# Reading an antibody interface on TusB

The target is TusB, a sulfurtransferase complex subunit from Shewanella.

Target sequence: MILHHIQTSATSDNALSTCLRYIQAADSILLADDAINALLYQHLRQQLMQYQVFVLQDDVQARGLQEKIDSLSQVQVTIIDYNEFVAQSLQHSKVITW

Starting antibody Fv: VH: QVQLQESGPGLVKPSETLSLTCTVSGFKVGSNDGHWVRQAPGKGLEWLGVIKPKGRTLYNTPFTSRLTISVDTSKNQFSLKLSSVTAADTAVYYCARSDRYYFDHWGQGTLVTVSS VL: EIVLTQSPDFQSVTPKEKVTITCRASQNVYKELHWYQQKPDQSPKLLIKHISELASGIPSRFSGSGSGTDFTLTINSLEAEDAATYYCQQYLNFRATFGQGTKLEIK

Predicted complex (target, then binder):
Amino acid sequence: MILHHIQTSATSDNALSTCLRYIQAADSILLADDAINALLYQHLRQQLMQYQVFVLQDDVQARGLQEKIDSLSQVQVTIIDYNEFVAQSLQHSKVITW
Amino acid sequence: QVQLQESGPGLVKPSETLSLTCTVSGFKVGSNDGHWVRQAPGKGLEWLGVIKPKGRTLYNTPFTSRLTISVDTSKNQFSLKLSSVTAADTAVYYCARSDRYYFDHWGQGTLVTVSS
Amino acid sequence: EIVLTQSPDFQSVTPKEKVTITCRASQNVYKELHWYQQKPDQSPKLLIKHISELASGIPSRFSGSGSGTDFTLTINSLEAEDAATYYCQQYLNFRATFGQGTKLEIK
């Protein structure tokens, strides 16, 4: 079970789209920095709803996305702090940054 | 209005396949995760598996070799097949849907008895 | 697998008393711990979502608290209609588990 780490906007490169072609059903996704903005696009949410998604609290706060993320339906998005991110990294067999 | 209803035979012989269908209304199958949960008489809830909107399935570990969950979008249904049943599979079977992390709607449940 | 362990398994209680049920998770479930009420011969019913948010139509005598791995369901003034079995649940990473259940009886 792999933690897939995405740091860049889906509009700026193919990191997320490439990740989604190789990701396995039991894997998780961490959307960090500008990658968190993928949750604003319905077509990306429809793909992400297949997987457990984590986002960092600091990235949510910096972008004012708390209410938006709390209102999402059917997407498993969990807001975590940095210590919880480290714990998730240790629970997964490896981390891949795309 | 969201509704789910289980249907299928109430009696299944040992070693045969238990087959149930969940008919949904008020939403399209494939817009939410669809679940099967069972409850043996006098026992707790046991999650069996899920079919996700794109058709991918995940099964509880004890059931991975015997369980199949499938979807029929044209009939707005999802289904369960549990092969090689024994008396231990006697239970009330529920279908349910989830929103993100919690089960917001449940069927009424149907009792399936495994007996000769 | 995330194991949820409830305590107690069974409790006989007097109307108007405060009732506390606990749920312990084998690993962090963040805020994604939910509670269900199941009355005899009925389907489970969503009671509390996200630790402490009451589901629609649930009386204010029910409350939830906790964080991480340790969670509590509280009924502040038990009514006769609250005689039921209560389950905690999580569904992280698309693998759901339930606690073993806590049965409340009215004395």

Numbering is sequential along each chain, with no antibody scheme applied. The site on TusB includes strand residues Phe54 and Val77 to Ile80, the loops Gln50 to Gln52 and Leu72 to Gln76, and helical residues such as Met49, Glu84 and Gln88. All structures and binding changes here are computed, not measured.

Each candidate carries one or more swaps and is compared with the template, the best design up to that point.

## The light chain beside the target's strands

Binding with light-chain Y91N is predicted to improve greatly. This CDR-L3 residue hydrogen-bonds through its backbone to target Gln76 both before and after, so the contacts do not explain the gain. A smaller side chain may let the loop settle more comfortably. This candidate becomes the template.

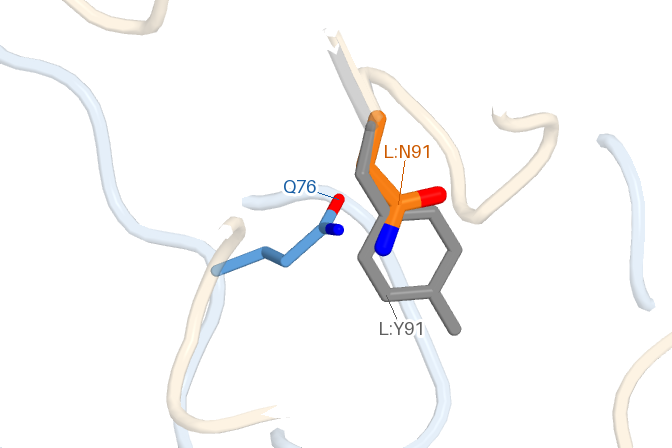
Light-chain Y91N beside target Gln76, with the old side chain gray, the new one orange and the target blue. These views use one predicted model apiece and draw its polar contacts as dashes; some don't hold up in repeat predictions, and the text doesn't count them.

The light-chain Y30N variant probably binds far less strongly. The CDR-L1 tyrosine lies against target Phe54, Thr78, Ile80 and Glu84 and hydrogen-bonds to Gln88. With asparagine, the complex cannot be modelled reliably. A short amide presumably cannot cover the surface that the ring does, and the tyrosine stays.

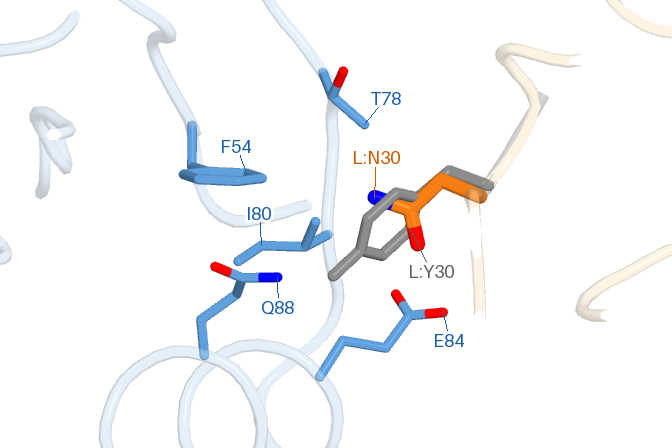
Light-chain Y30N, laid onto the earlier design's pose, with target Phe54, Thr78, Ile80, Glu84 and Gln88.

For engagement of the target, the predicted outcome of light-chain L92E is a large loss. The CDR-L3 leucine only grazes target Gln52, Gln76 and Thr78, and the glutamate candidate yields no trustworthy structure. One possibility is that a charge is costly in this position. The template keeps leucine.

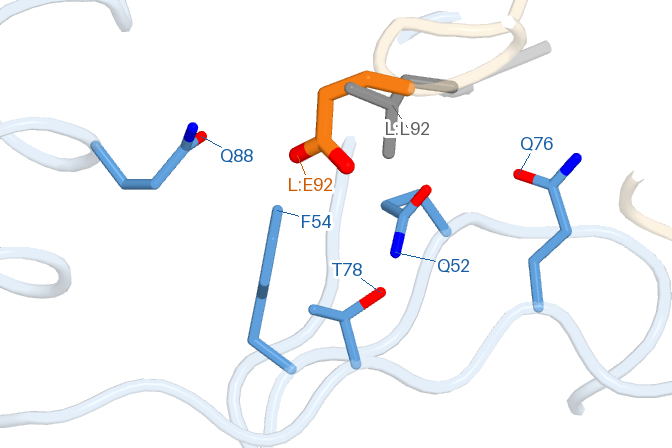
Light-chain L92E, laid onto the earlier design's pose, with target Gln52, Gln76 and Thr78.

Light-chain F94I likely disfavors complex formation strongly, and is dropped. In CDR-L3, phenylalanine reaches across two target loops, touching Gln50, Tyr51 and Gln76, whereas isoleucine meets only Tyr51 and Gln52. Some contacts form elsewhere, but heavy-chain Arg100 lets go of target Val75 and Gln76. The broad ring may help seat both loops together.

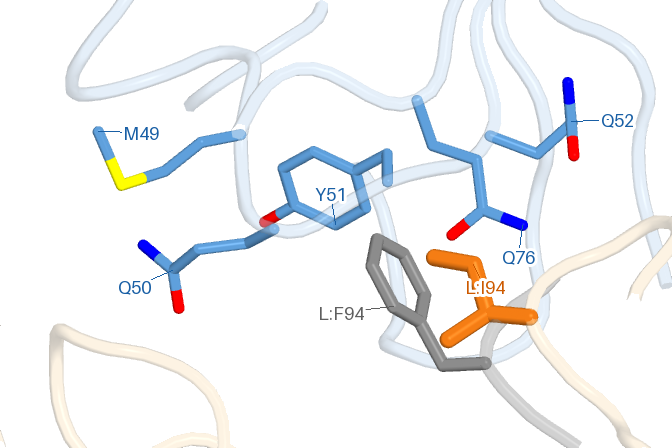
Light-chain F94I with target Gln50, Tyr51, Gln52 and Gln76.

## The heavy chain around target Gln50

Scored against the template, heavy-chain S31D + K52Q is predicted to bind far worse. In CDR-H1, aspartate turns a faint contact with target Gln74 into a hydrogen bond from its own backbone. In CDR-H2, glutamine still rests on target Gln50 but loses the lysine's hydrogen bond to that residue's backbone. The lost bond or the shift toward negative charge could matter, but the swaps cannot be judged separately. Neither is kept.

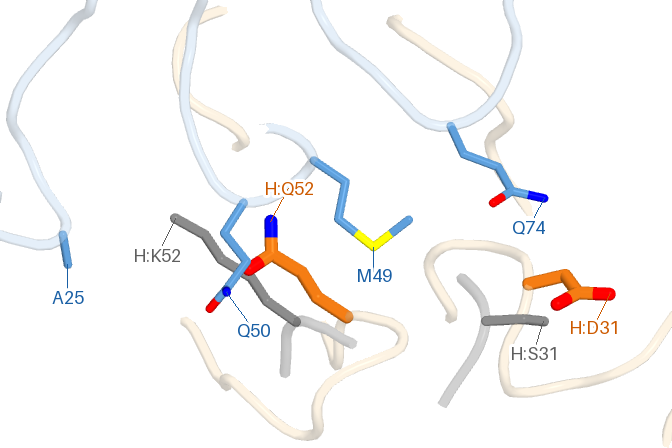
Heavy-chain S31D + K52Q with target Ala25, Met49, Gln50 and Gln74.

Modelled binding with heavy-chain R56F worsens sharply. The CDR-H2 arginine lies against target Ala25 and Tyr51 and hydrogen-bonds to the latter, while the phenylalanine candidate has no dependable placement. A rigid ring with no hydrogen-bond donor may suit this edge poorly. Arginine remains.

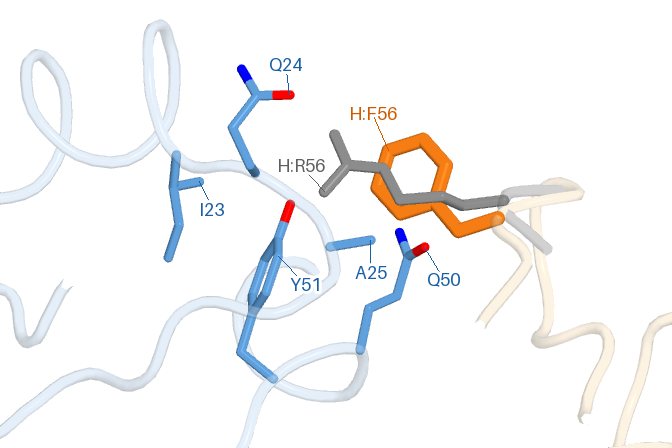
Heavy-chain R56F with target Ala25, Gln50 and Tyr51.

The heavy-chain R56K variant probably binds about as strongly as the template, which is unchanged. Lysine only brushes target Ala25, Gln50 and Tyr51, but heavy-chain Lys52 and Leu58 pick up contacts with target Ala25. The arginine's particular contacts thus seem dispensable, and a flexible, positive side chain may be enough.

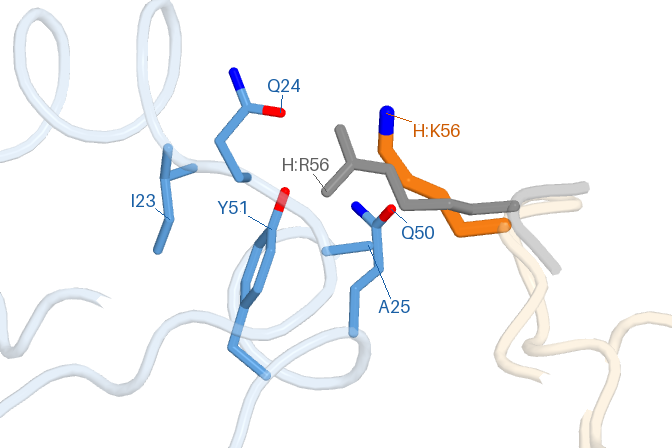
Heavy-chain R56K with target Ala25, Gln50 and Tyr51.

## CDR-L3 around target Gln52

The computed outcome of light-chain N93F is an improvement in target engagement. Phenylalanine keeps the asparagine's packing and backbone hydrogen bond with target Gln52, gives up bonds to Ala26 and Gln76, and reaches Phe54 and His92. Placing a ring among these aromatic side chains plausibly helps. Hydrogen bonds also shift elsewhere, with light-chain Glu32 gaining one to target Thr78 and heavy-chain Arg100 losing some. The swap joins the template.

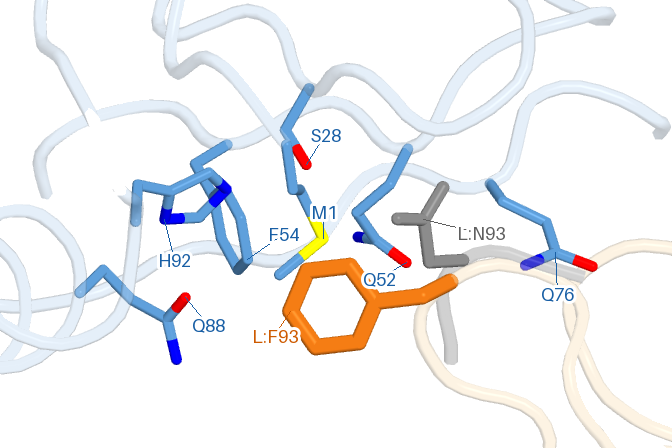
Light-chain N93F with target Gln52, Phe54, Gln76 and His92.

Light-chain F94S likely disfavors complex formation by a wide margin. Serine hydrogen-bonds to target Gln52 and Gln76 but forfeits the ring's packing against them and against Gln50 and Tyr51. Other light-chain contacts loosen too. Together with the isoleucine result, this suggests that neither polar bonds nor a smaller hydrophobic group replaces the aromatic surface. Phenylalanine stays.

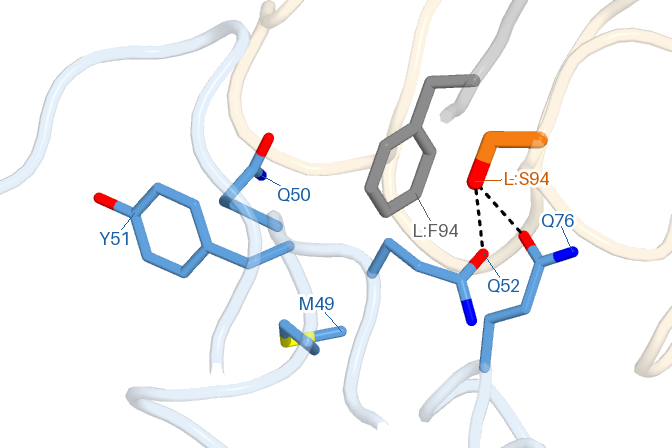
Light-chain F94S with target Gln50, Tyr51, Gln52 and Gln76.

## The heavy chain across the target's loops

Set against the template, heavy-chain S31I is judged equivalent in predicted binding. In this template the serine's backbone hydrogen-bonds to target Gln74, whereas isoleucine merely skims Met49 and Gln74. That bond appears to contribute little, and the swap is not carried forward.

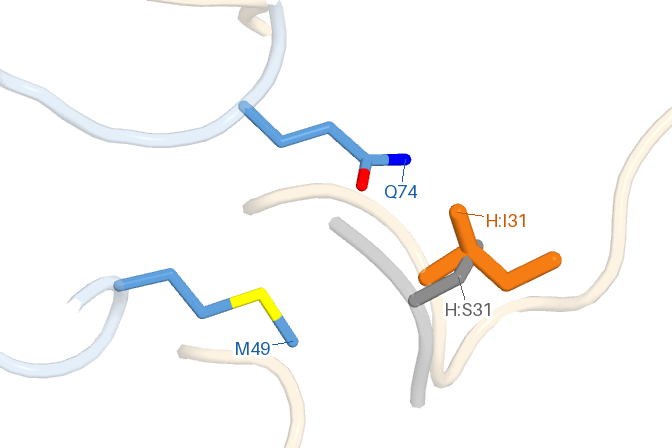
Heavy-chain S31I with target Met49 and Gln74.

Binding with heavy-chain D33I + Y101N is expected to improve. In CDR-H1, an aspartate that hardly reaches target Gln76 becomes an isoleucine resting on target Met49, a natural nonpolar partner. In CDR-H3, the tyrosine's contacts with target Gln52, Gln76, Val77 and Thr78 give way to a hydrogen bond from the asparagine's backbone to Gln76. Next door, heavy-chain Arg100 gains packing against target Leu72 and Val77 while losing its bond to Val77. Either swap or both could account for the gain, and both enter the template.

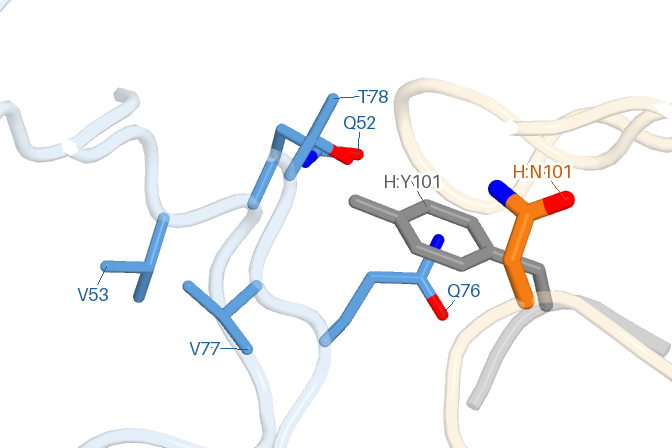
Heavy-chain Y101N with target Gln52, Gln76, Val77 and Thr78.

The heavy-chain K52R variant probably binds about as well as the template. Arginine preserves the lysine's packing on target Gln50 and the hydrogen bond to its backbone, and adds a bond to the backbone of target Ala25. An extra hydrogen bond need not help, since both partners must give up water to form it. Lysine is retained.

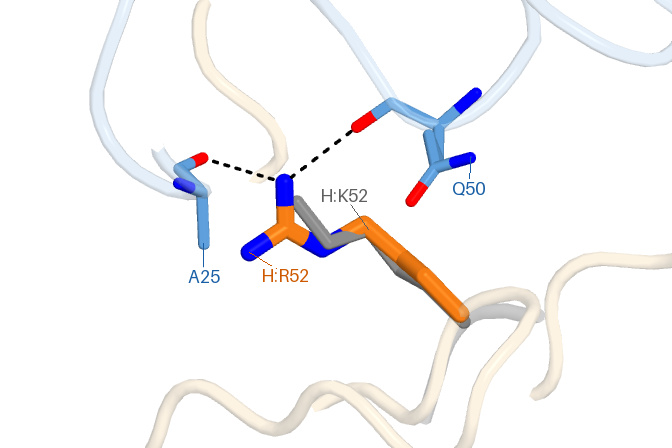
Heavy-chain K52R with target Ala25 and Gln50.

## Both chains, from target Met49 to Gln88

For heavy-chain R100S + light-chain Y30F, the predicted outcome is a loss of engagement. The CDR-H3 arginine hydrogen-bonds to the target backbone at Ile69, Asp70 and Leu72 and lies along Leu72, Val75 and Val77. Serine bonds only to the backbone of target Leu72 and Val75. On the light chain, phenylalanine keeps the ring's packing and adds target Phe54, but has no hydroxyl to bond with Gln88. Either change could be responsible, and the template takes neither.

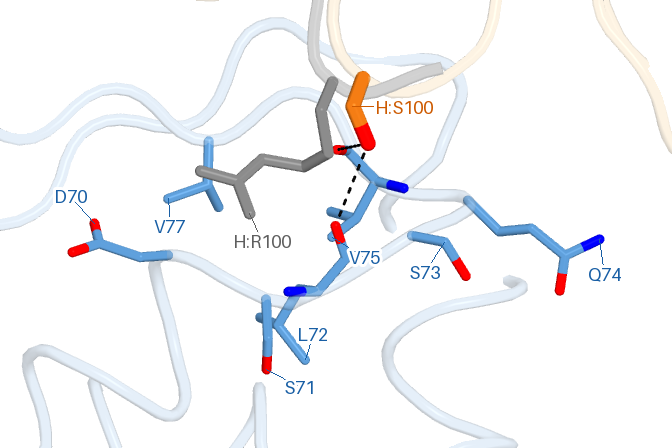
Heavy-chain R100S with target Asp70, Leu72, Val75 and Val77.

Light-chain Y30R likely disfavors complex formation heavily, and is set aside. Arginine still touches target Thr78 and Ile80 but loses the tyrosine's contacts with Glu84 and Gln88. Light-chain Asn28 also loses its bond to target Glu84. No salt bridge appears despite the nearby glutamate, so this patch seems to reward the tyrosine's shape and hydroxyl more than an opposite charge.

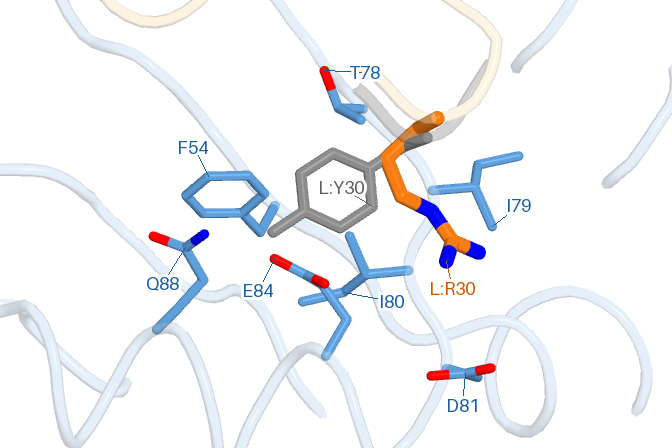
Light-chain Y30R with target Thr78, Ile80, Glu84 and Gln88.

Compared with the template, heavy-chain R100N is rated equivalent in computed binding. Asparagine gives up the arginine's reach to target Ile69 and Asp70, yet bonds to the backbone of Leu72 and Val77 and rests against Val75. A positive charge therefore looks unnecessary here. This hints that the missing tyrosine hydroxyl mattered in the earlier paired swap, although serine may simply be too small. Arginine stays.

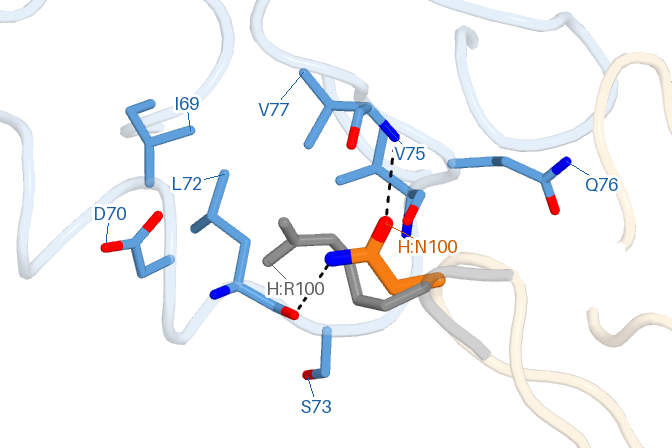
Heavy-chain R100N with target Ile69, Asp70, Leu72, Val75 and Val77.

Predicted binding with heavy-chain I33P holds roughly level. Proline loses the isoleucine's contact with target Met49 and finds no lasting partner, while heavy-chain Asn32, Lys52 and Lys54 gain contacts with target Gln74, Ala25 and Gln50, respectively. Either these compensate or the methionine contact is worth little. The template keeps isoleucine.

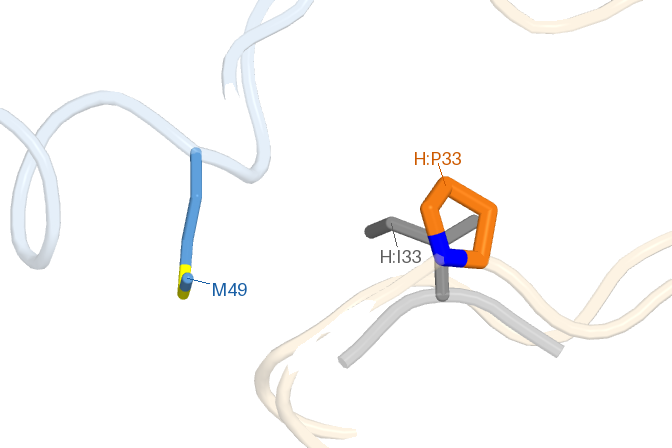
Heavy-chain I33P with target Met49.

The light-chain L92Y variant probably binds much less strongly, and is not kept. Where leucine makes only glancing contacts, tyrosine presses on target Phe54 and hydrogen-bonds to Glu84. However, light-chain Asn28 loses its bond to that glutamate, and heavy-chain Arg100 loses packing against target Leu72 and Val77. Given the similar result with L92E, leucine may fit this space in a way that lets other residues sit well.

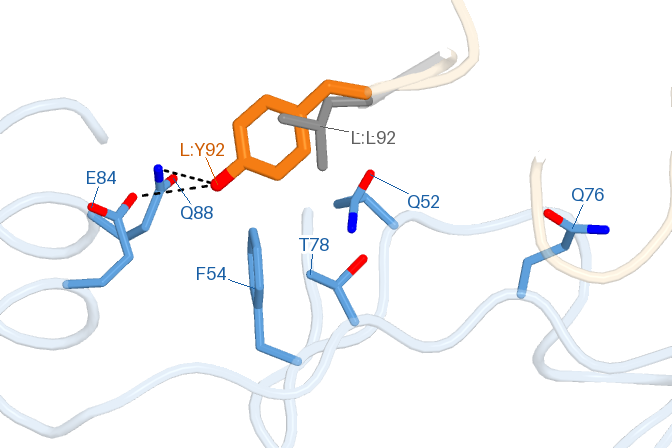
Light-chain L92Y with target Gln52, Phe54, Gln76, Thr78 and Glu84.

## The whole interface

The best design overall carries light-chain Y91N + N93F and heavy-chain D33I + Y101N. It is predicted to bind far better than the starting Fv, and its interface is modelled with confidence.

Final sequence: VH: QVQLQESGPGLVKPSETLSLTCTVSGFKVGSNIGHWVRQAPGKGLEWLGVIKPKGRTLYNTPFTSRLTISVDTSKNQFSLKLSSVTAADTAVYYCARSDRNYFDHWGQGTLVTVSS VL: EIVLTQSPDFQSVTPKEKVTITCRASQNVYKELHWYQQKPDQSPKLLIKHISELASGIPSRFSGSGSGTDFTLTINSLEAEDAATYYCQQNLFFRATFGQGTKLEIK

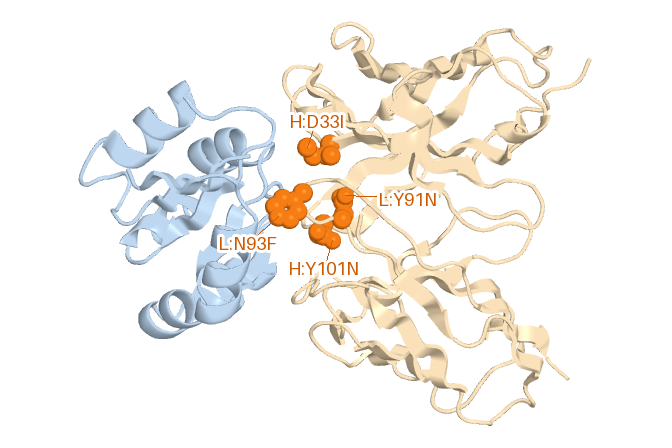
The whole final complex, with TusB pale blue, the antibody pale orange and the side chains that differ from the start as orange spheres.

On the light chain, the predictions favor aromatic coverage: tyrosine at 30 over target Thr78, Ile80 and Glu84 with a bond to Gln88, phenylalanine at 93 against target Gln52 and Phe54, and phenylalanine at 94 spanning target Gln50, Tyr51 and Gln76. They also prefer asparagine to tyrosine at light-chain 91, and leucine at light-chain 92 despite its sparse contacts.

On the heavy chain, they favor lysine or arginine at 52 and 56, facing target Ala25 and Gln50, and arginine or asparagine at 100 to bond with the target backbone around Leu72 and pack against Val75. Heavy-chain Ile33 and Asn101 are favored as a pair, though proline at 33 and isoleucine at 31 are tolerated.

The predictions argue against removing the ring at light-chain 30 or 94, placing glutamate or tyrosine at light-chain 92, and putting phenylalanine at heavy-chain 56. They likewise disfavor the pairs heavy-chain S31D + K52Q and heavy-chain R100S + light-chain Y30F.